Substitutions in a minibinder against a cyclic nucleotide-binding domain protein

The binder covered a largely helical surface on a cyclic nucleotide-binding domain-containing protein from the Terrabacteria group. Near the target's C-terminus, a helical stretch presented leucine, valine and alanine side chains bordered by lysine and arginine, and a short neighbouring helix added further nonpolar and acidic groups. All structures and binding effects described here were computed, not measured.

Target sequence: MATSEAIDLLSKVPLFSECSPREIEAISRTAKEVSHREGDVLAREGEAGIGFFMILDGTALVEVGGSERASLREGDFFGEISLLDEGPRTATVRAETPVRLLAIPAWTFKGLLEQYPSMAVKMLKVVAGRLRAASEDVTH

Starting binder, 69 residues: SELEEEIKKAIEKAKTAGPENVGKVAMILQRAFYKLAKKYKNDPEKRKEILKLYDEAYEILEKKLKKAQ

In silico complex, binder last:
């Protein structure tokens, strides 16, 4: 089971924003803590997305086409889309310091949604909300 | 489009699905709606049509979950 801090951070991920505390705990039970050394590639541009990762400690750099675009720190995450849709990573993420990650493999997450269908329906609501928001923005 | 047909098929599955299959149908719909949102980000009328399909799908799935609980 992930720490209470990790559970709190998971509840703030937009895709999980409609999930109950019980559902967040279920997500946390699929998660594993993994460590990487400074310089390790955590996700490589062009490779298949295999999961969701959240930084528990340390920092990482996001690079596109070899150019630094952003940095990630505690509470930041990447690979949220891998939980919904398979496709190549659009950026490389590399550890800037030693990092601890909370990792949720895409395959494990799919099994979780079969066990907790209410969670899958709530995530559908989040996706639809994004579609509504973009529609409102475009009318500008 | 093929994604819109995929959604319509998933809605029909949802009408007859047992509770154990609601999660699988919801996953199919999530993927399709996400892709349609990206495809039509600059077409507000198409996005409104897509949202009507969402409303139908969501209501069916939510009702099935409530009956299973």
């Amino acid at each position: 089971m992930a720490t209470s801090e990790a559970i709190d951070l998971l509840s703030k991920v937009p895709l999980f924003s409609e999930c109950s505390p019980r559902e967040i705990e279920a997500i946390s039970r699929t998660a594993k803590e993994v460590s990487h050394r400074e310089g390790d590639v955590l996700a490589r541009e062009g490779e298949a997305g295999i999961g969701f990762f959240m930084i528990l400690d340390g920092t990482a750099l996001v690079e596109v086409g070899g150019s630094e675009r952003a940095s990630l720190r505690e509470g930041d995450f990447f690979g949220e889309i891998s939980l919904l849709d398979e496709g190549p990573r659009t950026a490389t993420v590399r550890a800037e310091t030693p990092v601890r990650l909370l990792a949720i493999p895409a395959w494990t997450f799919k099994g979780l949604l079969e066990q907790y269908p209410s969670m899958a329906v709530k995530m559908l609501k989040v996706v639809a909300g994004r579609l509504r928001a973009a529609s409102e923005d475009v009318t500008h | 489009s093929e994604l819109e047909e995929e959604i319509k098929k998933a809605i029909e599955k949802a009408k007859t699905a047992g509770p154990e299959n609601v999660g699988k149908v919801a996953m199919i719909l999530q993927r399709a709606f996400y892709k349609l949102a990206k495809k039509y980000k600059n077409d507000p009328e198409k996005r409104k049509e897509i949202l009507k399909l969402y409303d139908e799908a969501y209501e069916i799935l939510e009702k099935k979950l409530k009956k299973a609980q």

The binder met this surface with its second and third helices. Each candidate carried one substitution and was compared with the reference, meaning the best design up to that point.

The first candidate was Y34W, in the binder's second helix, where Tyr34 lay against the target's Ile81 and Asp85. Predicted affinity was essentially unchanged, and the starting design remained the reference. The tryptophan kept Ile81 and exchanged Asp85 for Arg130, apparently an even trade.

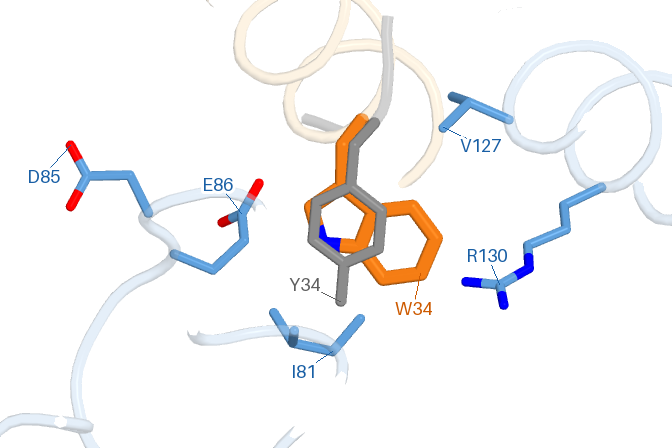
Y34W, with the old side chain in gray, the new one in orange and target residues, including Ile81, Asp85 and Arg130, in blue. In every panel, a dashed line is a polar contact in that particular model; the discussion ignores those that don't recur across predictions.

R47K altered a third-helix arginine that touched the target's Leu131 and Ala134. This candidate ranked about level with the reference and was not kept. Lysine held on to Leu131 alone, suggesting that another long, flexible, positive side chain could serve here and that the Ala134 contact mattered little.

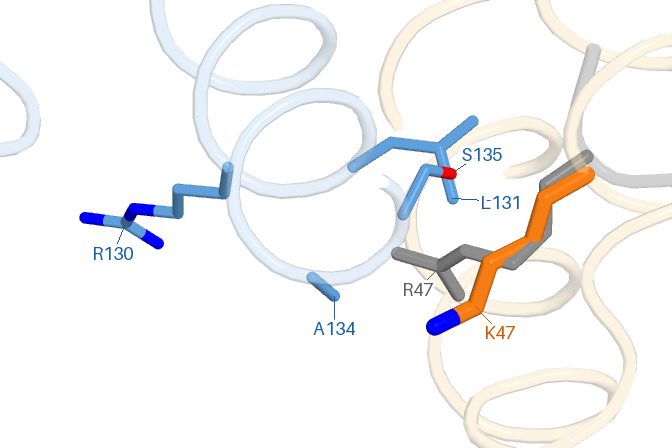
R47K beside the target's Leu131 and Ala134.

In the middle of the second helix, Q30I replaced a glutamine that sat among the target's Leu84, Met123 and Leu124 and hydrogen-bonded to the backbone of Ala120. Predicted affinity was much higher, and this became the reference. Isoleucine kept the same neighbours, with a nonpolar contact to Ala120 in place of the hydrogen bond, while the binder's Arg31 also reached Leu84. Burying an amide costs it its interactions with water, and in so greasy a pocket the hydrogen bond probably repaid that cost poorly. A compact hydrocarbon side chain avoids the penalty.

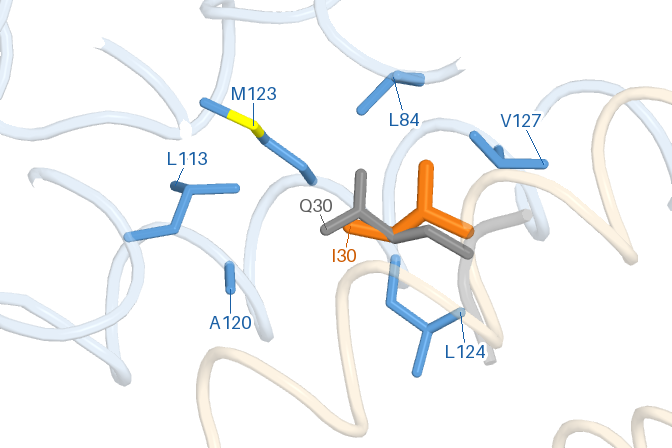
Q30I among the target's Leu84, Ala120, Met123 and Leu124.

Farther along that helix, the binder's Ala37 rested on the target's Leu131. The A37Y candidate underperformed in silico and was set aside. Tyrosine touched Arg130 as well as Leu131, so lost contact was not the explanation; the ring may have been awkward to fit where a methyl group had sufficed.

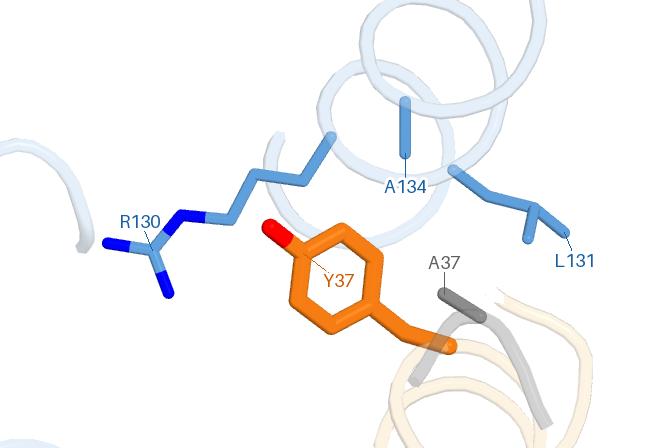
A37Y next to the target's Arg130, Leu131 and Ala134.

G23F put a ring near the start of the second helix, where glycine only grazed the target's Leu113, Pro117 and Ala120. It was predicted to diminish binding and was dropped. Phenylalanine settled against Leu113, Glu114 and Pro117, and new contacts appeared farther along the helix, but the binder's Val22, Ala26 and Phe33 lost the target's Pro117, Ala120 and Leu124, respectively. The added bulk seemed to have shifted the helix from a closer seating.

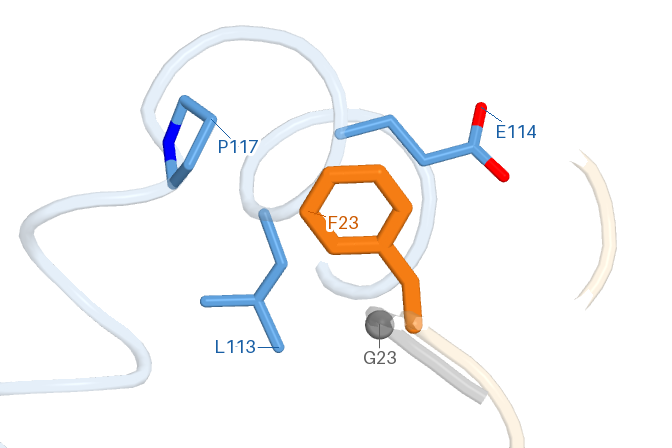
G23F near the target's Leu113, Glu114 and Pro117, with the old binder superimposed on the new pose.

Next came I30W, at the isoleucine enclosed by the target's Leu84, Ala120, Met123 and Leu124. This candidate ranked far lower, so isoleucine stayed. Tryptophan retained the leucines and the methionine but lost Ala120. Hydrophobicity alone was evidently insufficient, and the rigid indole was probably too large for the pocket.

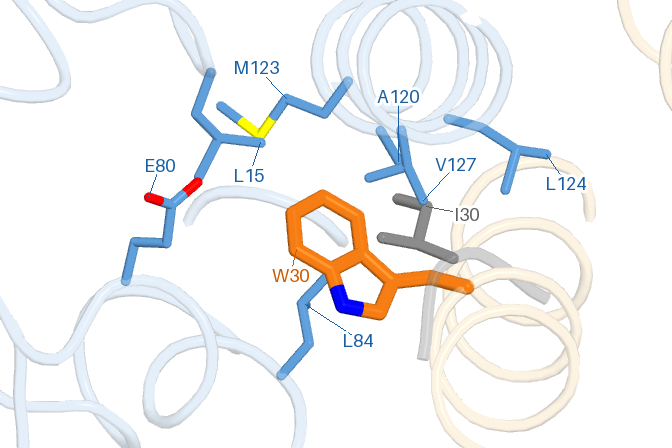
I30W among the target's Leu84, Ala120, Met123 and Leu124.

On the third helix, the binder's Tyr54 lay across the target's Leu124, Lys125 and Ala128. With Y54L, predicted affinity was lower, and the reference stood. Leucine kept Leu124 and Ala128 but gave up Lys125, which the binder's Tyr58 picked up, and the binder's Arg47 lost the target's Leu131. A flat ring with a polar group may have suited this spot better than a branched aliphatic chain.

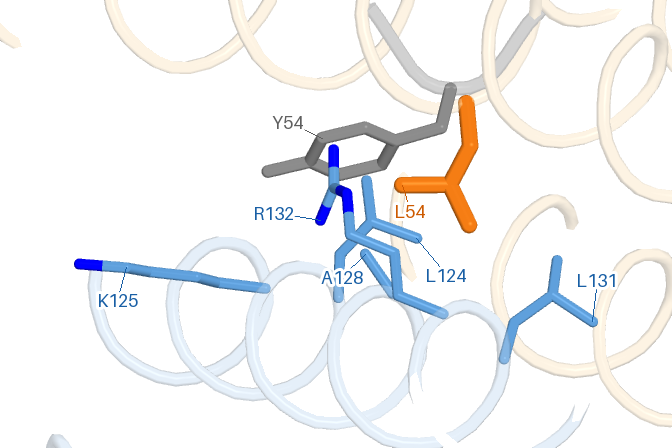
Y54L facing the target's Leu124, Lys125 and Ala128.

L61M changed a third-helix leucine that leaned on the target's Val121. It underperformed in silico and was not carried forward. Methionine made only glancing contact with the valine, which suggested that leucine's branched end filled this space better than a slender, flexible chain.

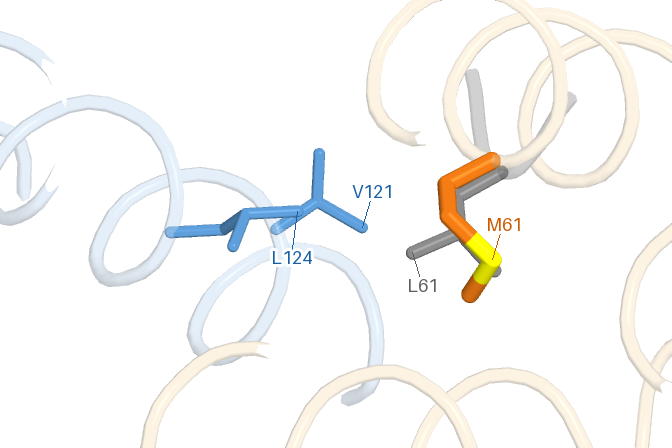
L61M near the target's Val121 and Leu124.

Y54H returned to the tyrosine spanning the target's Leu124, Lys125 and Ala128. This substitution was predicted to boost binding and entered the reference alongside Q30I. Histidine hydrogen-bonded to the backbone of Leu124 and touched Leu124, Ala128 and Leu131, while the binder's Tyr58 gained Leu124 and Lys125. Both histidine and leucine had ceded Lys125, so that loss could not explain their opposite outcomes. More likely, the small imidazole kept a flat face against the target while offering a well-placed hydrogen bond that leucine could not make.

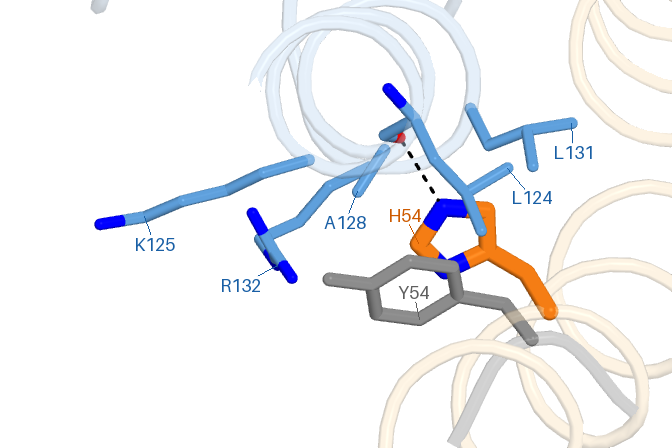
Y54H facing the target's Leu124, Lys125, Ala128 and Leu131.

Y34W was then tried in this new background, where the binder's Tyr34 hydrogen-bonded to the target's Glu80 and Arg130 and lay against Ile81 and Arg130. The candidate outperformed the reference in silico and replaced it. Tryptophan gave up the hydrogen bonds but spread across Leu15, Glu80, Ile81 and Arg130. It had reached neither Leu15 nor Glu80 in the starting design, so the intervening substitutions may have seated the helix where a broad ring could be used more fully. The same substitution could thus be neutral in one background and favorable in another.

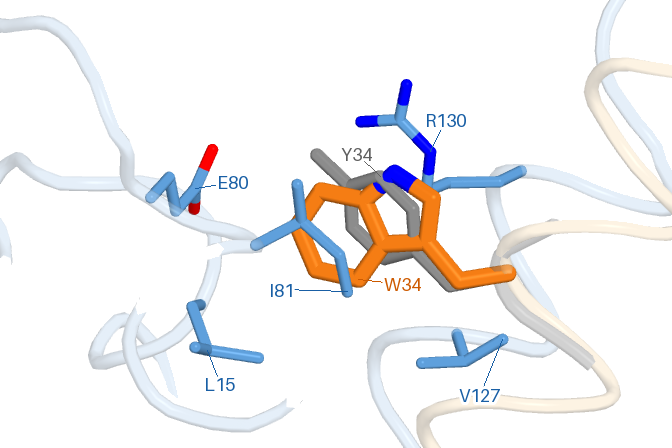
Y34W among the target's Leu15, Glu80, Ile81 and Arg130.

W34F put a smaller ring in place of the tryptophan covering the target's Leu15, Glu80, Ile81 and Arg130. It ranked lower, and tryptophan was retained. Phenylalanine gained Val127 and kept the others except Glu80. As with tyrosine in this background, a single ring probably covered the site less completely than the indole.

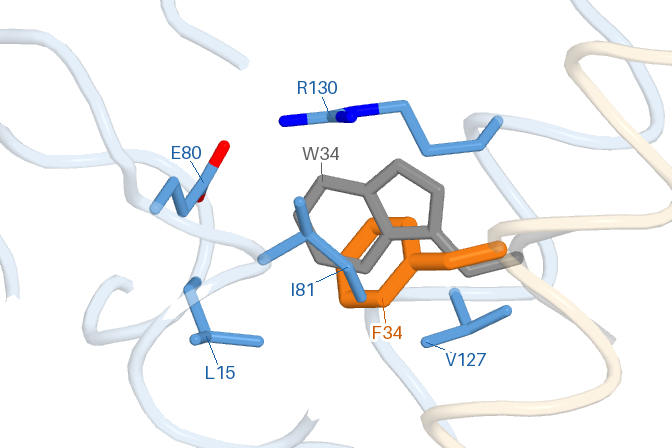
W34F among the target's Leu15, Glu80, Ile81, Val127 and Arg130.

At the start of the third helix, the binder's Pro44 had no consistent contact with the target. Predicted affinity was lower for P44K, which was discarded. Lysine found no lasting partner either, although the salt bridge from the binder's Arg31 to the target's Asp85 disappeared. Local contacts did not explain the result; proline often suits the first turn of a helix and may have helped hold the binder's shape.

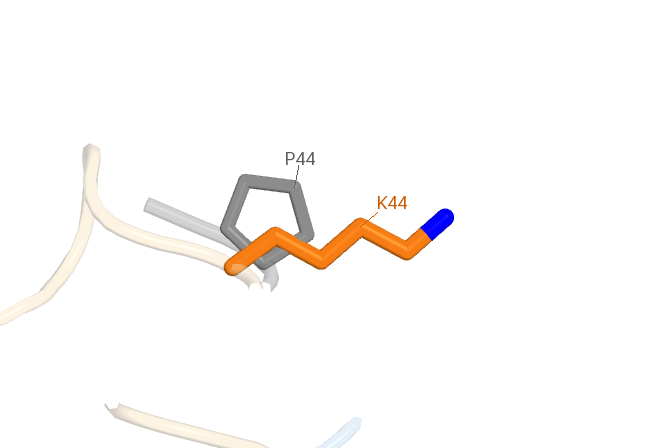
P44K, with no target residue close enough to be drawn.

R47F replaced the arginine that now both touched the target's Leu131 and hydrogen-bonded to its backbone. It was predicted to diminish binding sharply, and arginine stayed. Phenylalanine contacted Leu131 and Ser135 but could form no such bond. The binder's Asp55 gained a salt bridge to the target's Arg132, yet its Arg31, Phe33 and Trp34 lost Asp85, Leu131 and Leu15, respectively. Since lysine had been tolerated earlier, this end of the target helix, where backbone carbonyls tend to be exposed, probably favored a flexible, positive hydrogen-bond donor.

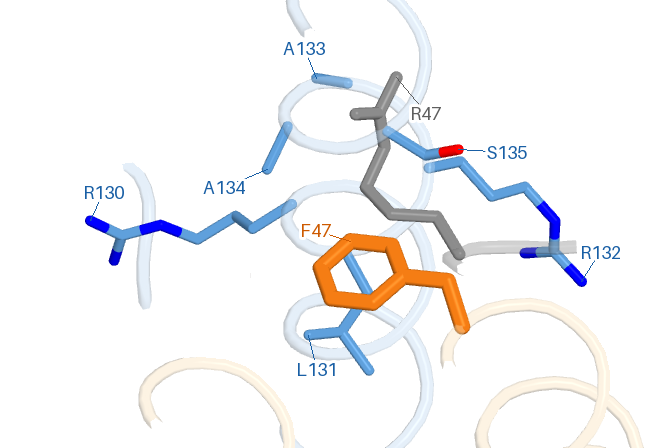
R47F beside the target's Leu131, Ala134 and Ser135.

The binder's Tyr58, in the third helix, covered the target's Val121, Leu124 and Lys125. Y58L underperformed by a wide margin in silico and was rejected. Leucine lost Val121 and the binder's Trp34 lost the target's Glu80, while a new salt bridge from the binder's Glu62 to Lys125 did not compensate. Tyrosine's length and flat face were probably needed to span this part of the target helix.

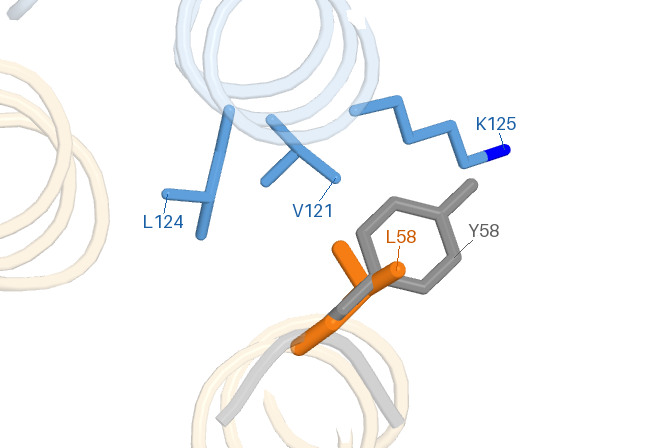
Y58L facing the target's Val121, Leu124 and Lys125.

I30M revisited the isoleucine, by now in contact with the target's Leu84, Ala120, Met123, Leu124 and Val127. The candidate ranked lower and was not kept. Methionine touched the same residues, but the binder's Met27 lost Leu84 and Glu114, and its Trp34 lost Leu15. Taken with glutamine and tryptophan, this suggested that the pocket preferred a compact, branched, nonpolar side chain that left the neighbouring contacts undisturbed.

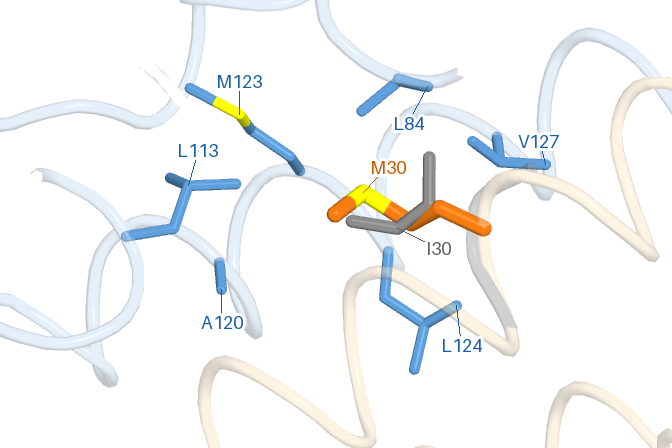
I30M among the target's Leu84, Ala120, Met123, Leu124 and Val127.

K24T shortened a second-helix lysine that lay against the target's Glu114. Predicted affinity was lower, leaving the reference unchanged. Threonine scarcely reached the glutamate, and the binder's Arg31 traded its salt bridge with Asp85 for contact with Leu84. Lysine's length, and perhaps its charge near an acidic residue, seemed useful at this edge.

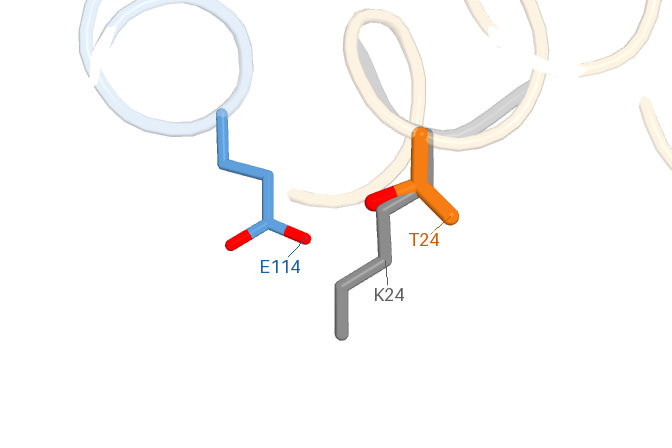
K24T beside the target's Glu114.

The best design overall carried Q30I, Y54H and Y34W. It ranked far higher than the starting design, and its interface was predicted with confidence.

Final binder: SELEEEIKKAIEKAKTAGPENVGKVAMILIRAFWKLAKKYKNDPEKRKEILKLHDEAYEILEKKLKKAQ

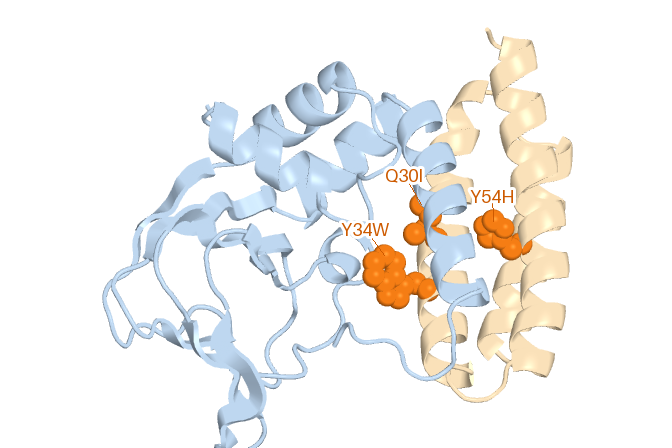
The whole final complex, with the target in pale blue, the binder in pale orange and the side chains that differ from the start as orange spheres.

For this target, the predictions favored a closely fitted nonpolar core. Binder position 30 did best with isoleucine in the pocket formed by the target's Leu84, Ala120, Met123, Leu124 and Val127. Position 54 favored histidine, with its hydrogen bond to the target's Leu124 backbone, and once those two were in place, position 34 favored tryptophan across Leu15, Glu80, Ile81 and Arg130. The binder's Tyr58 and Leu61 suited the surface around the target's Val121. At the edges, long positive side chains were preferred at binder position 47, by the target's Leu131, and at position 24, by Glu114, and the binder's Pro44 was worth keeping despite lying outside the interface. The predictions argued against large rings at positions 23, 30, 37 and 47, leucine at 54 or 58, and methionine in place of the branched residues at 30 and 61.